User: What surface does this nanobody cover on its target, a DUF6894 domain-containing protein from Microvirga?

Target: MPRFYFDVRDGAKFMPDDAGVELDSLEAAQRVAAEAAAEAAAKIGQDCLLQDDAQDVRVEVRNEHRQRVLTVTVSLEIHRVEPPPCA

Starting binder: QVQLVESGGGLVQAGGSLRLSCAASESISNFAVMGWFRQAPGPEREFVATIFLRSGSAYYRNSVKGRFTISRDNAKNTVYLQMNNMKPEDTAVYYCAASDFFPFSTEKTADYWGQGTQVTVSS

The two are predicted to dock like this:
């Protein structure tokens, strides 16, 4: 059964997965990666940790040969809207 | 300091059922994931099941799919592993783990571990 490795990148922080998870398919690995990226992004929002106007969370999936096979990115952006100017 | 305490281990006959509990000393909503690993005699802990605590989504080692179910009770700060139709190859020490982010890997990336609970399945 194939093993997949889920590395997490959050700005400059990189957290490699040394153990991996045995999953039935690449589709299953995609679902896990999407959930992991969404969970990490939700924690950033929950903690009100948006210091700058944008922050990315990326989950990079490697197969059992250590080759990258997919990436999931969640981006958080703040755009403050000024009142429109008088014409 | 976060403490994880496993309970519910013991001796069960093949085909039987057992439910493990992992009680946390703080709110489990503070973690991104919790899960179960097991170690038979041998060098490596193996992944059993994980649950994303915000969504409740669960993922399983293929050999336990359909037999094991991981669940949570936020009010009790507890994660459960329901193990049905148990087999002798399920015999191991079962460890609860928690982390601020997924995936779990070796002890270097899981932030917290329990002390383990013995599960023995007799034939």

Expert: It covers a helix bearing V32, E35, A36 and E39, strand residues F6, V8 and M15, and an acidic loop around D17. Numbering is sequential along each chain, without an antibody scheme. All structures and binding outcomes here are computed, and none is measured. Each round mutates the binder's parent sequence, the best so far, and is compared with it.

User: What does A32→S/S57→A do?

Expert: Predicted binding is essentially unchanged, so the parent stays. In CDR1, serine rests against target E39 as alanine does. In CDR2, A57 sits closer to target E35, with no evident benefit.

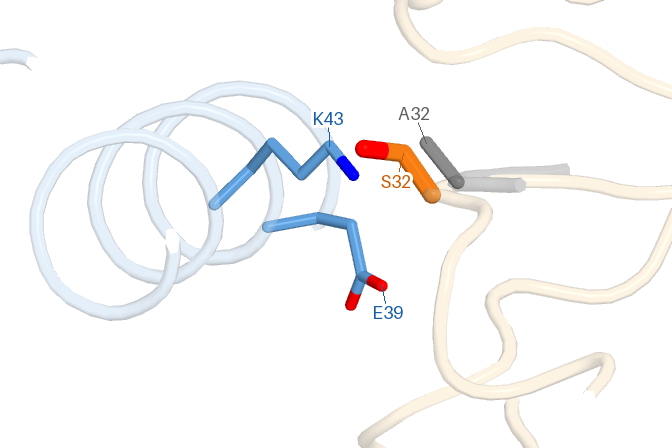
A32→S beside E39 and K43, with the old side chain gray, the new one orange and target residues blue. Dashes in these pictures mark polar contacts in a single prediction; only those that persist from model to model count as bonds in the text.

User: And R54→F/F102→N?

Expert: It ranks worse, and no reliable pose emerges. The parent's R54 forms a salt bridge with target E39, while F102 in CDR3 covers target F6, V32 and A36. Removing the charge or making that hydrophobic contact polar could each be responsible.

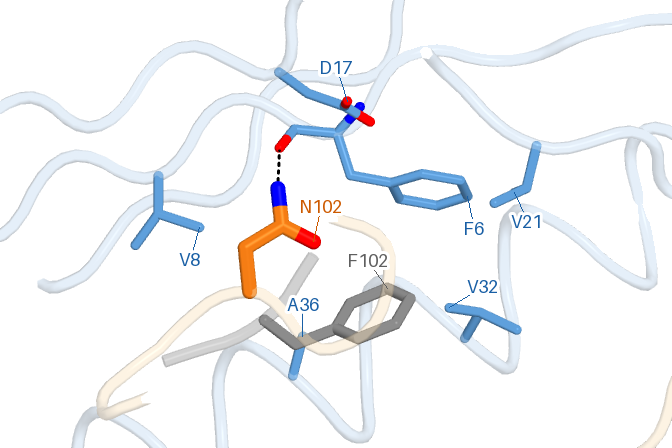
F102→N near target F6, V32 and A36.

User: What about R54→N/P103→L?

Expert: It ranks about level and is not kept. N54 retains contact with target E39 but lacks the salt bridge and the hydrogen bond to target Q46. Position 103 trades target D17 for F6, a more natural partner for leucine, so the effects may cancel.

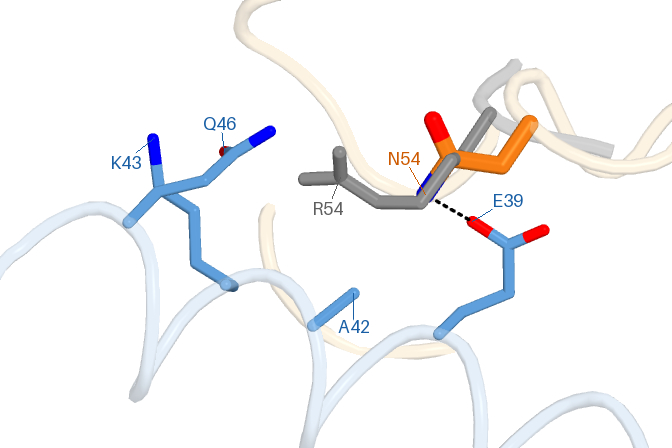
R54→N with target E39, A42, K43 and Q46.

User: How does F52→N/F101→Y fare?

Expert: Predicted binding is reduced, with the placement left uncertain. In the parent, F52 lies along the target helix and F101 against target V8 and M15. Both mutations add polarity, which may weaken that packing.

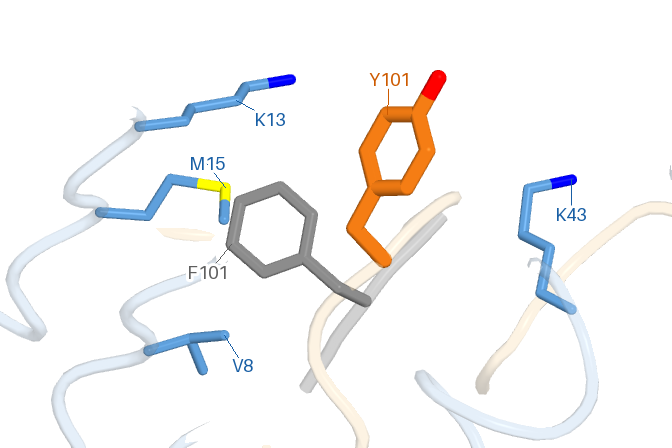
F101→Y near target V8, K13 and M15, with the variant laid onto the parent's pose.

User: What happens with S29→L/T109→Y?

Expert: The modelled interface improves, making this the parent. Neither old residue has a lasting contact. Now L29 in CDR1 makes a backbone hydrogen bond to target Q46, while Y109 in CDR3 lies against target M15 and P16 and bonds to the P16 backbone. The wider footprint plausibly helps.

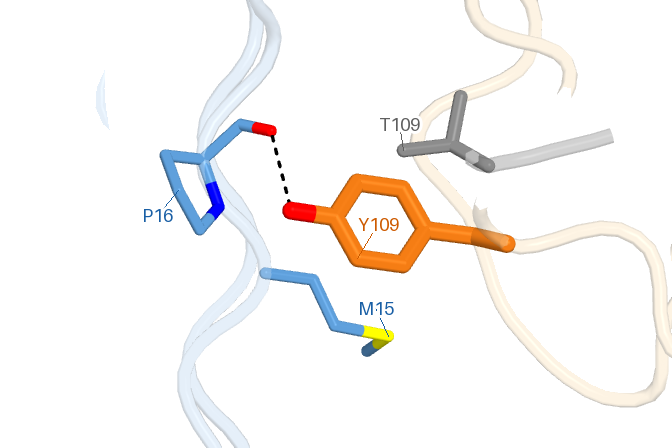
T109→Y beside target M15 and P16.

User: And F52→L/S57→A?

Expert: This ranks better and is carried forward. L52 keeps target E35 and E39 but leaves A36, and position 57 still only grazes E35. Leucine may fit the helix more comfortably, though the contacts show no obvious gain.

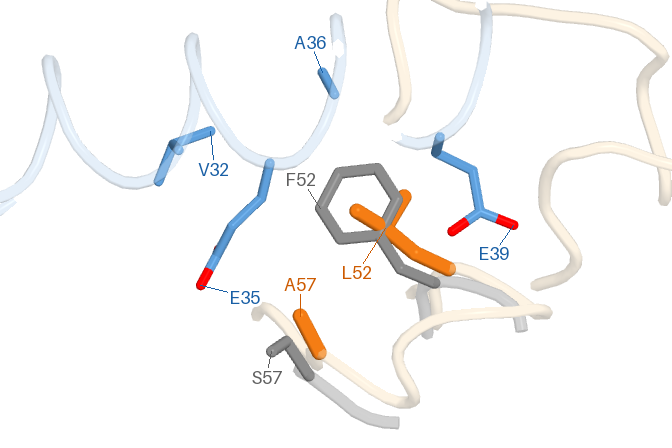
F52→L/S57→A beside target V32, E35, A36 and E39.

User: What comes of L53→I/F102→V/P103→I/K108→R?

Expert: Predicted binding is improved, and all four join the parent. V102 reaches target A36, E39 and A40, where phenylalanine in this parent meets only A36. I103 settles on target M15, whereas proline merely brushes V8. Position 53 keeps its backbone bond to target E39, and 108 its salt bridge to target D18. Closer CDR3 packing is a plausible cause.

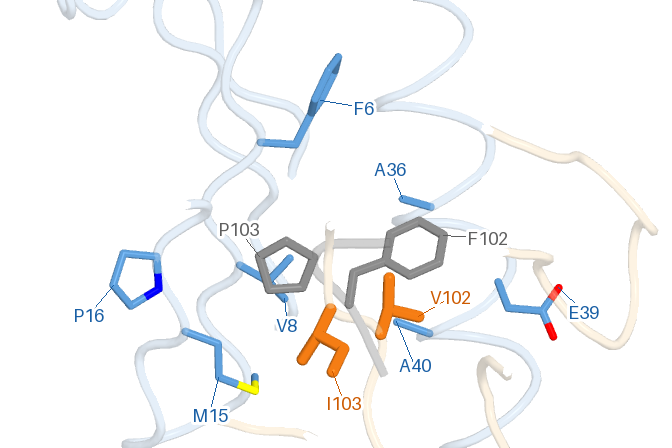
F102→V/P103→I near target M15, A36, E39 and A40.

User: What about F104→N/T106→K?

Expert: The modelled interface deteriorates sharply, without a dependable pose. The parent's F104 covers a largely hydrophobic patch including target F6, V8, V32 and A36, which asparagine probably suits poorly. Lysine also replaces a threonine that hydrogen-bonds to target D18.

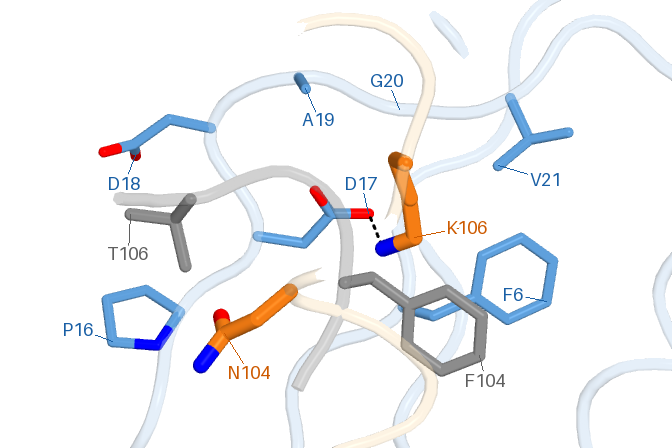
F104→N/T106→K near target F6 and the P16–V21 loop.

User: And R54→Y/V102→M?

Expert: It ranks far worse. Y54 lies along the target helix but gives up the E39 salt bridge and the side-chain bond to Q46, while M102 retains only target A36. Since the earlier N54 variant holds level without that bridge, lost charge may not be the whole explanation.

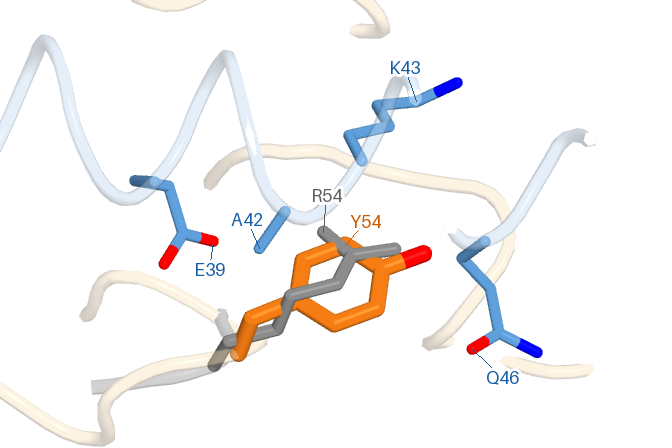
R54→Y against target E39, A42, K43 and Q46.

User: What does S105→A/A110→F do?

Expert: The modelled interface improves, and both are kept. Alanine gives up serine's hydrogen bonds to target D17 and the G20 backbone, and position 110 makes no stable target contact either way. Binder T106 picks up D17 and binder F104 gains target V21, so the loop may settle differently.

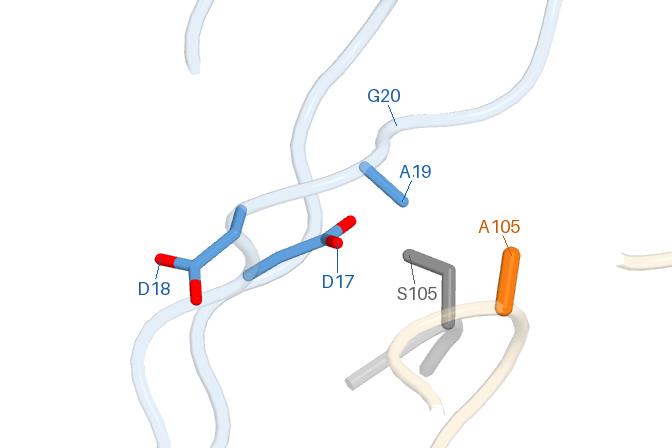
S105→A beside target D17, D18, A19 and G20.

User: How about L52→M/F104→W?

Expert: Predicted binding is greatly reduced. M52 adds target A36, and W104 meets target F6, V21, V32 and A36 just as phenylalanine does. The contacts don't explain the drop, though crowding is possible.

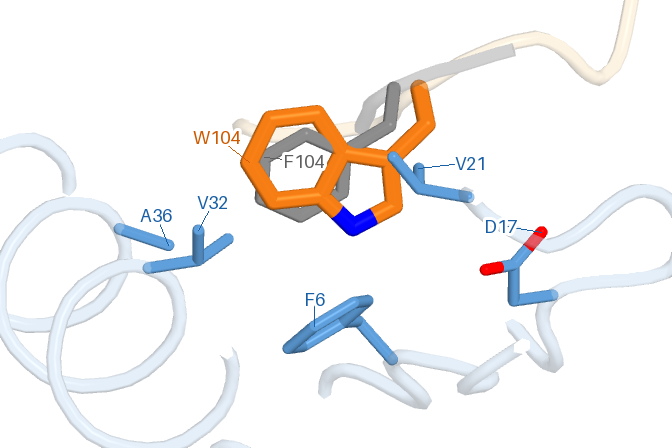
F104→W among target F6, V21, V32 and A36.

User: And F104→I/T106→S?

Expert: This ranks better and becomes the parent. I104 keeps target F6 and V32 while releasing V21 and A36. S106 hydrogen-bonds to target D18, where threonine bonds to D17 and the D18 backbone. The patch appears not to need an aromatic ring.

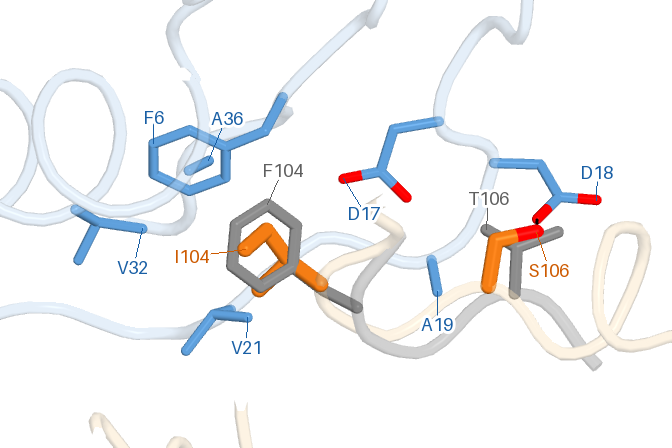
F104→I/T106→S near target F6, D17, D18 and V32.

User: What happens with L52→I/I53→R/I103→M/R108→N?

Expert: It ranks much worse. R53 gains a salt bridge to target E39 and N108 a hydrogen bond to target D18. However, I52 only skims the helix, M103 leaves target M15 for D17, and binder positions 53 and 55 lose backbone bonds to E39. Those losses may outweigh the gains.

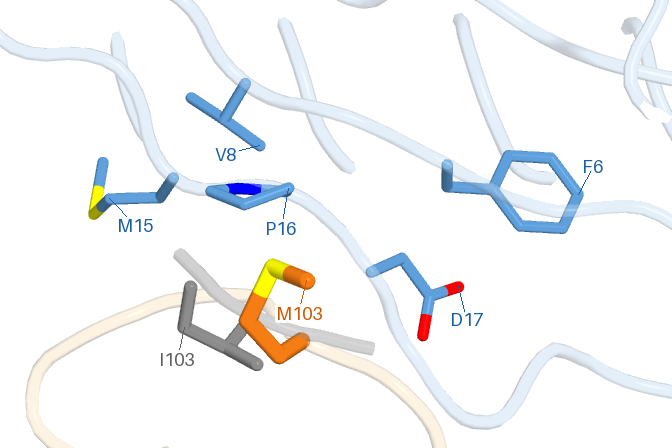
I103→M near target M15, P16 and D17.

User: What about L52→W/A105→Q?

Expert: The modelled interface deteriorates markedly. W52 adds target A36, and Q105 presses on target A19 and V21, which alanine scarcely reaches. Both are larger, so the extra contact may reflect a strained fit.

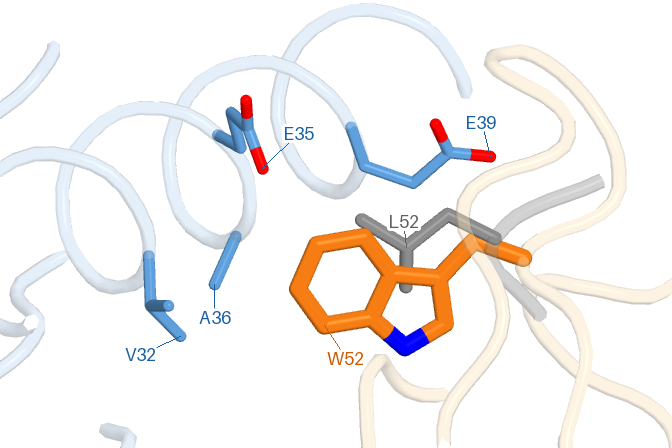
L52→W beside target V32, E35, A36 and E39.

User: And L52→F/V102→F?

Expert: Predicted binding is strongly reduced, although both residues come from the starting binder. F52 regains target A36, while F102 leaves it and extends to target K43 and V57. Binder R54 also ends up close to K43, a like charge. The rings may no longer suit the remodelled loops.

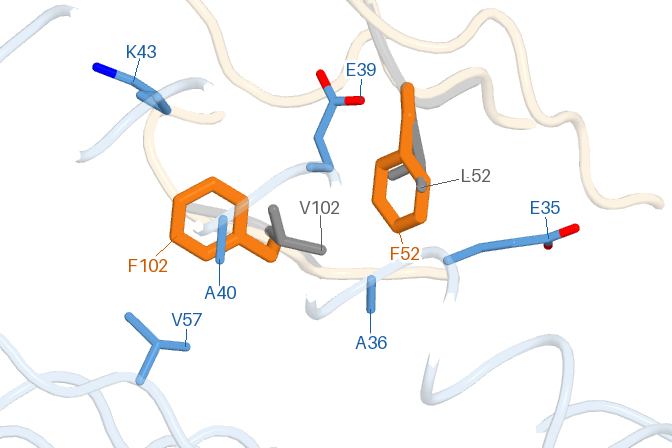
V102→F/L52→F near target A36, E39, K43 and V57.

User: What does I53→L/S55→P/A105→P/R108→S do?

Expert: It ranks far worse, and the pose moves. Positions 53 and 55 lose their hydrogen bonds to target E39, and binder L52 leaves the helix. Proline lacks serine's backbone NH and hydroxyl, which may explain this. P105 remains peripheral, and S108's new bonds to the target D17–A19 loop apparently cannot compensate.

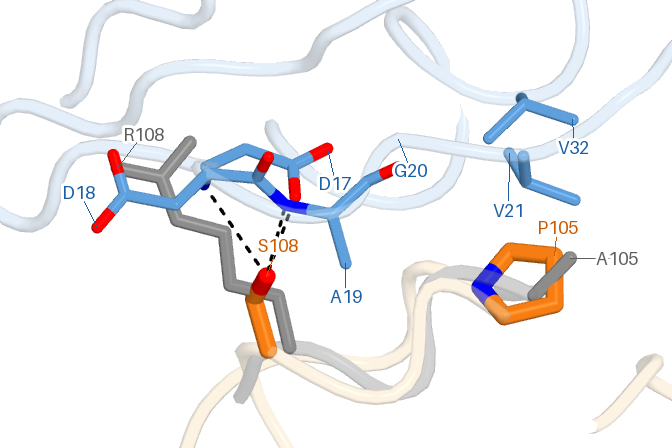
R108→S/A105→P near target D17–V21, with the old binder laid onto the new pose.

User: Which design comes out best?

Expert: The parent formed by F104→I/T106→S ranks far better than the start, and its interface is confidently predicted.

Final binder: QVQLVESGGGLVQAGGSLRLSCAASESILNFAVMGWFRQAPGPEREFVATILIRSGAAYYRNSVKGRFTISRDNAKNTVYLQMNNMKPEDTAVYYCAASDFVIIASERYFDYWGQGTQVTVSS

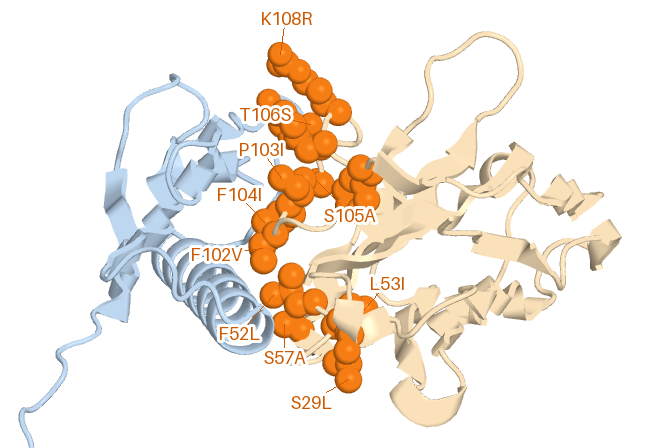
The final complex, with the target pale blue, the binder pale orange and side chains that differ from the start as orange spheres.

User: So what does this target want from a binder?

Expert: The predictions favor compact hydrophobic side chains at the centre: binder L52 along target E35 and E39, V102 over A36 and A40, I103 on M15, and I104 on F6 and V32. Aromatics suit the flanks, with binder F101 and Y109 around target M15, and Y59 at V32 and E35.

They also favor polar anchors. Binder residues 53–55 hold target E39 through backbone bonds, R54's charge and S55's hydroxyl, while binder S106 bonds to target D18 and N62 to E22.

Because mutations come in groups, individual effects remain inferences. With that caution, the predictions argue against asparagine at binder 52, 102 or 104, returning to bulky residues at 52 or 102, tryptophan at 104, aromatics at 54 and proline at 55.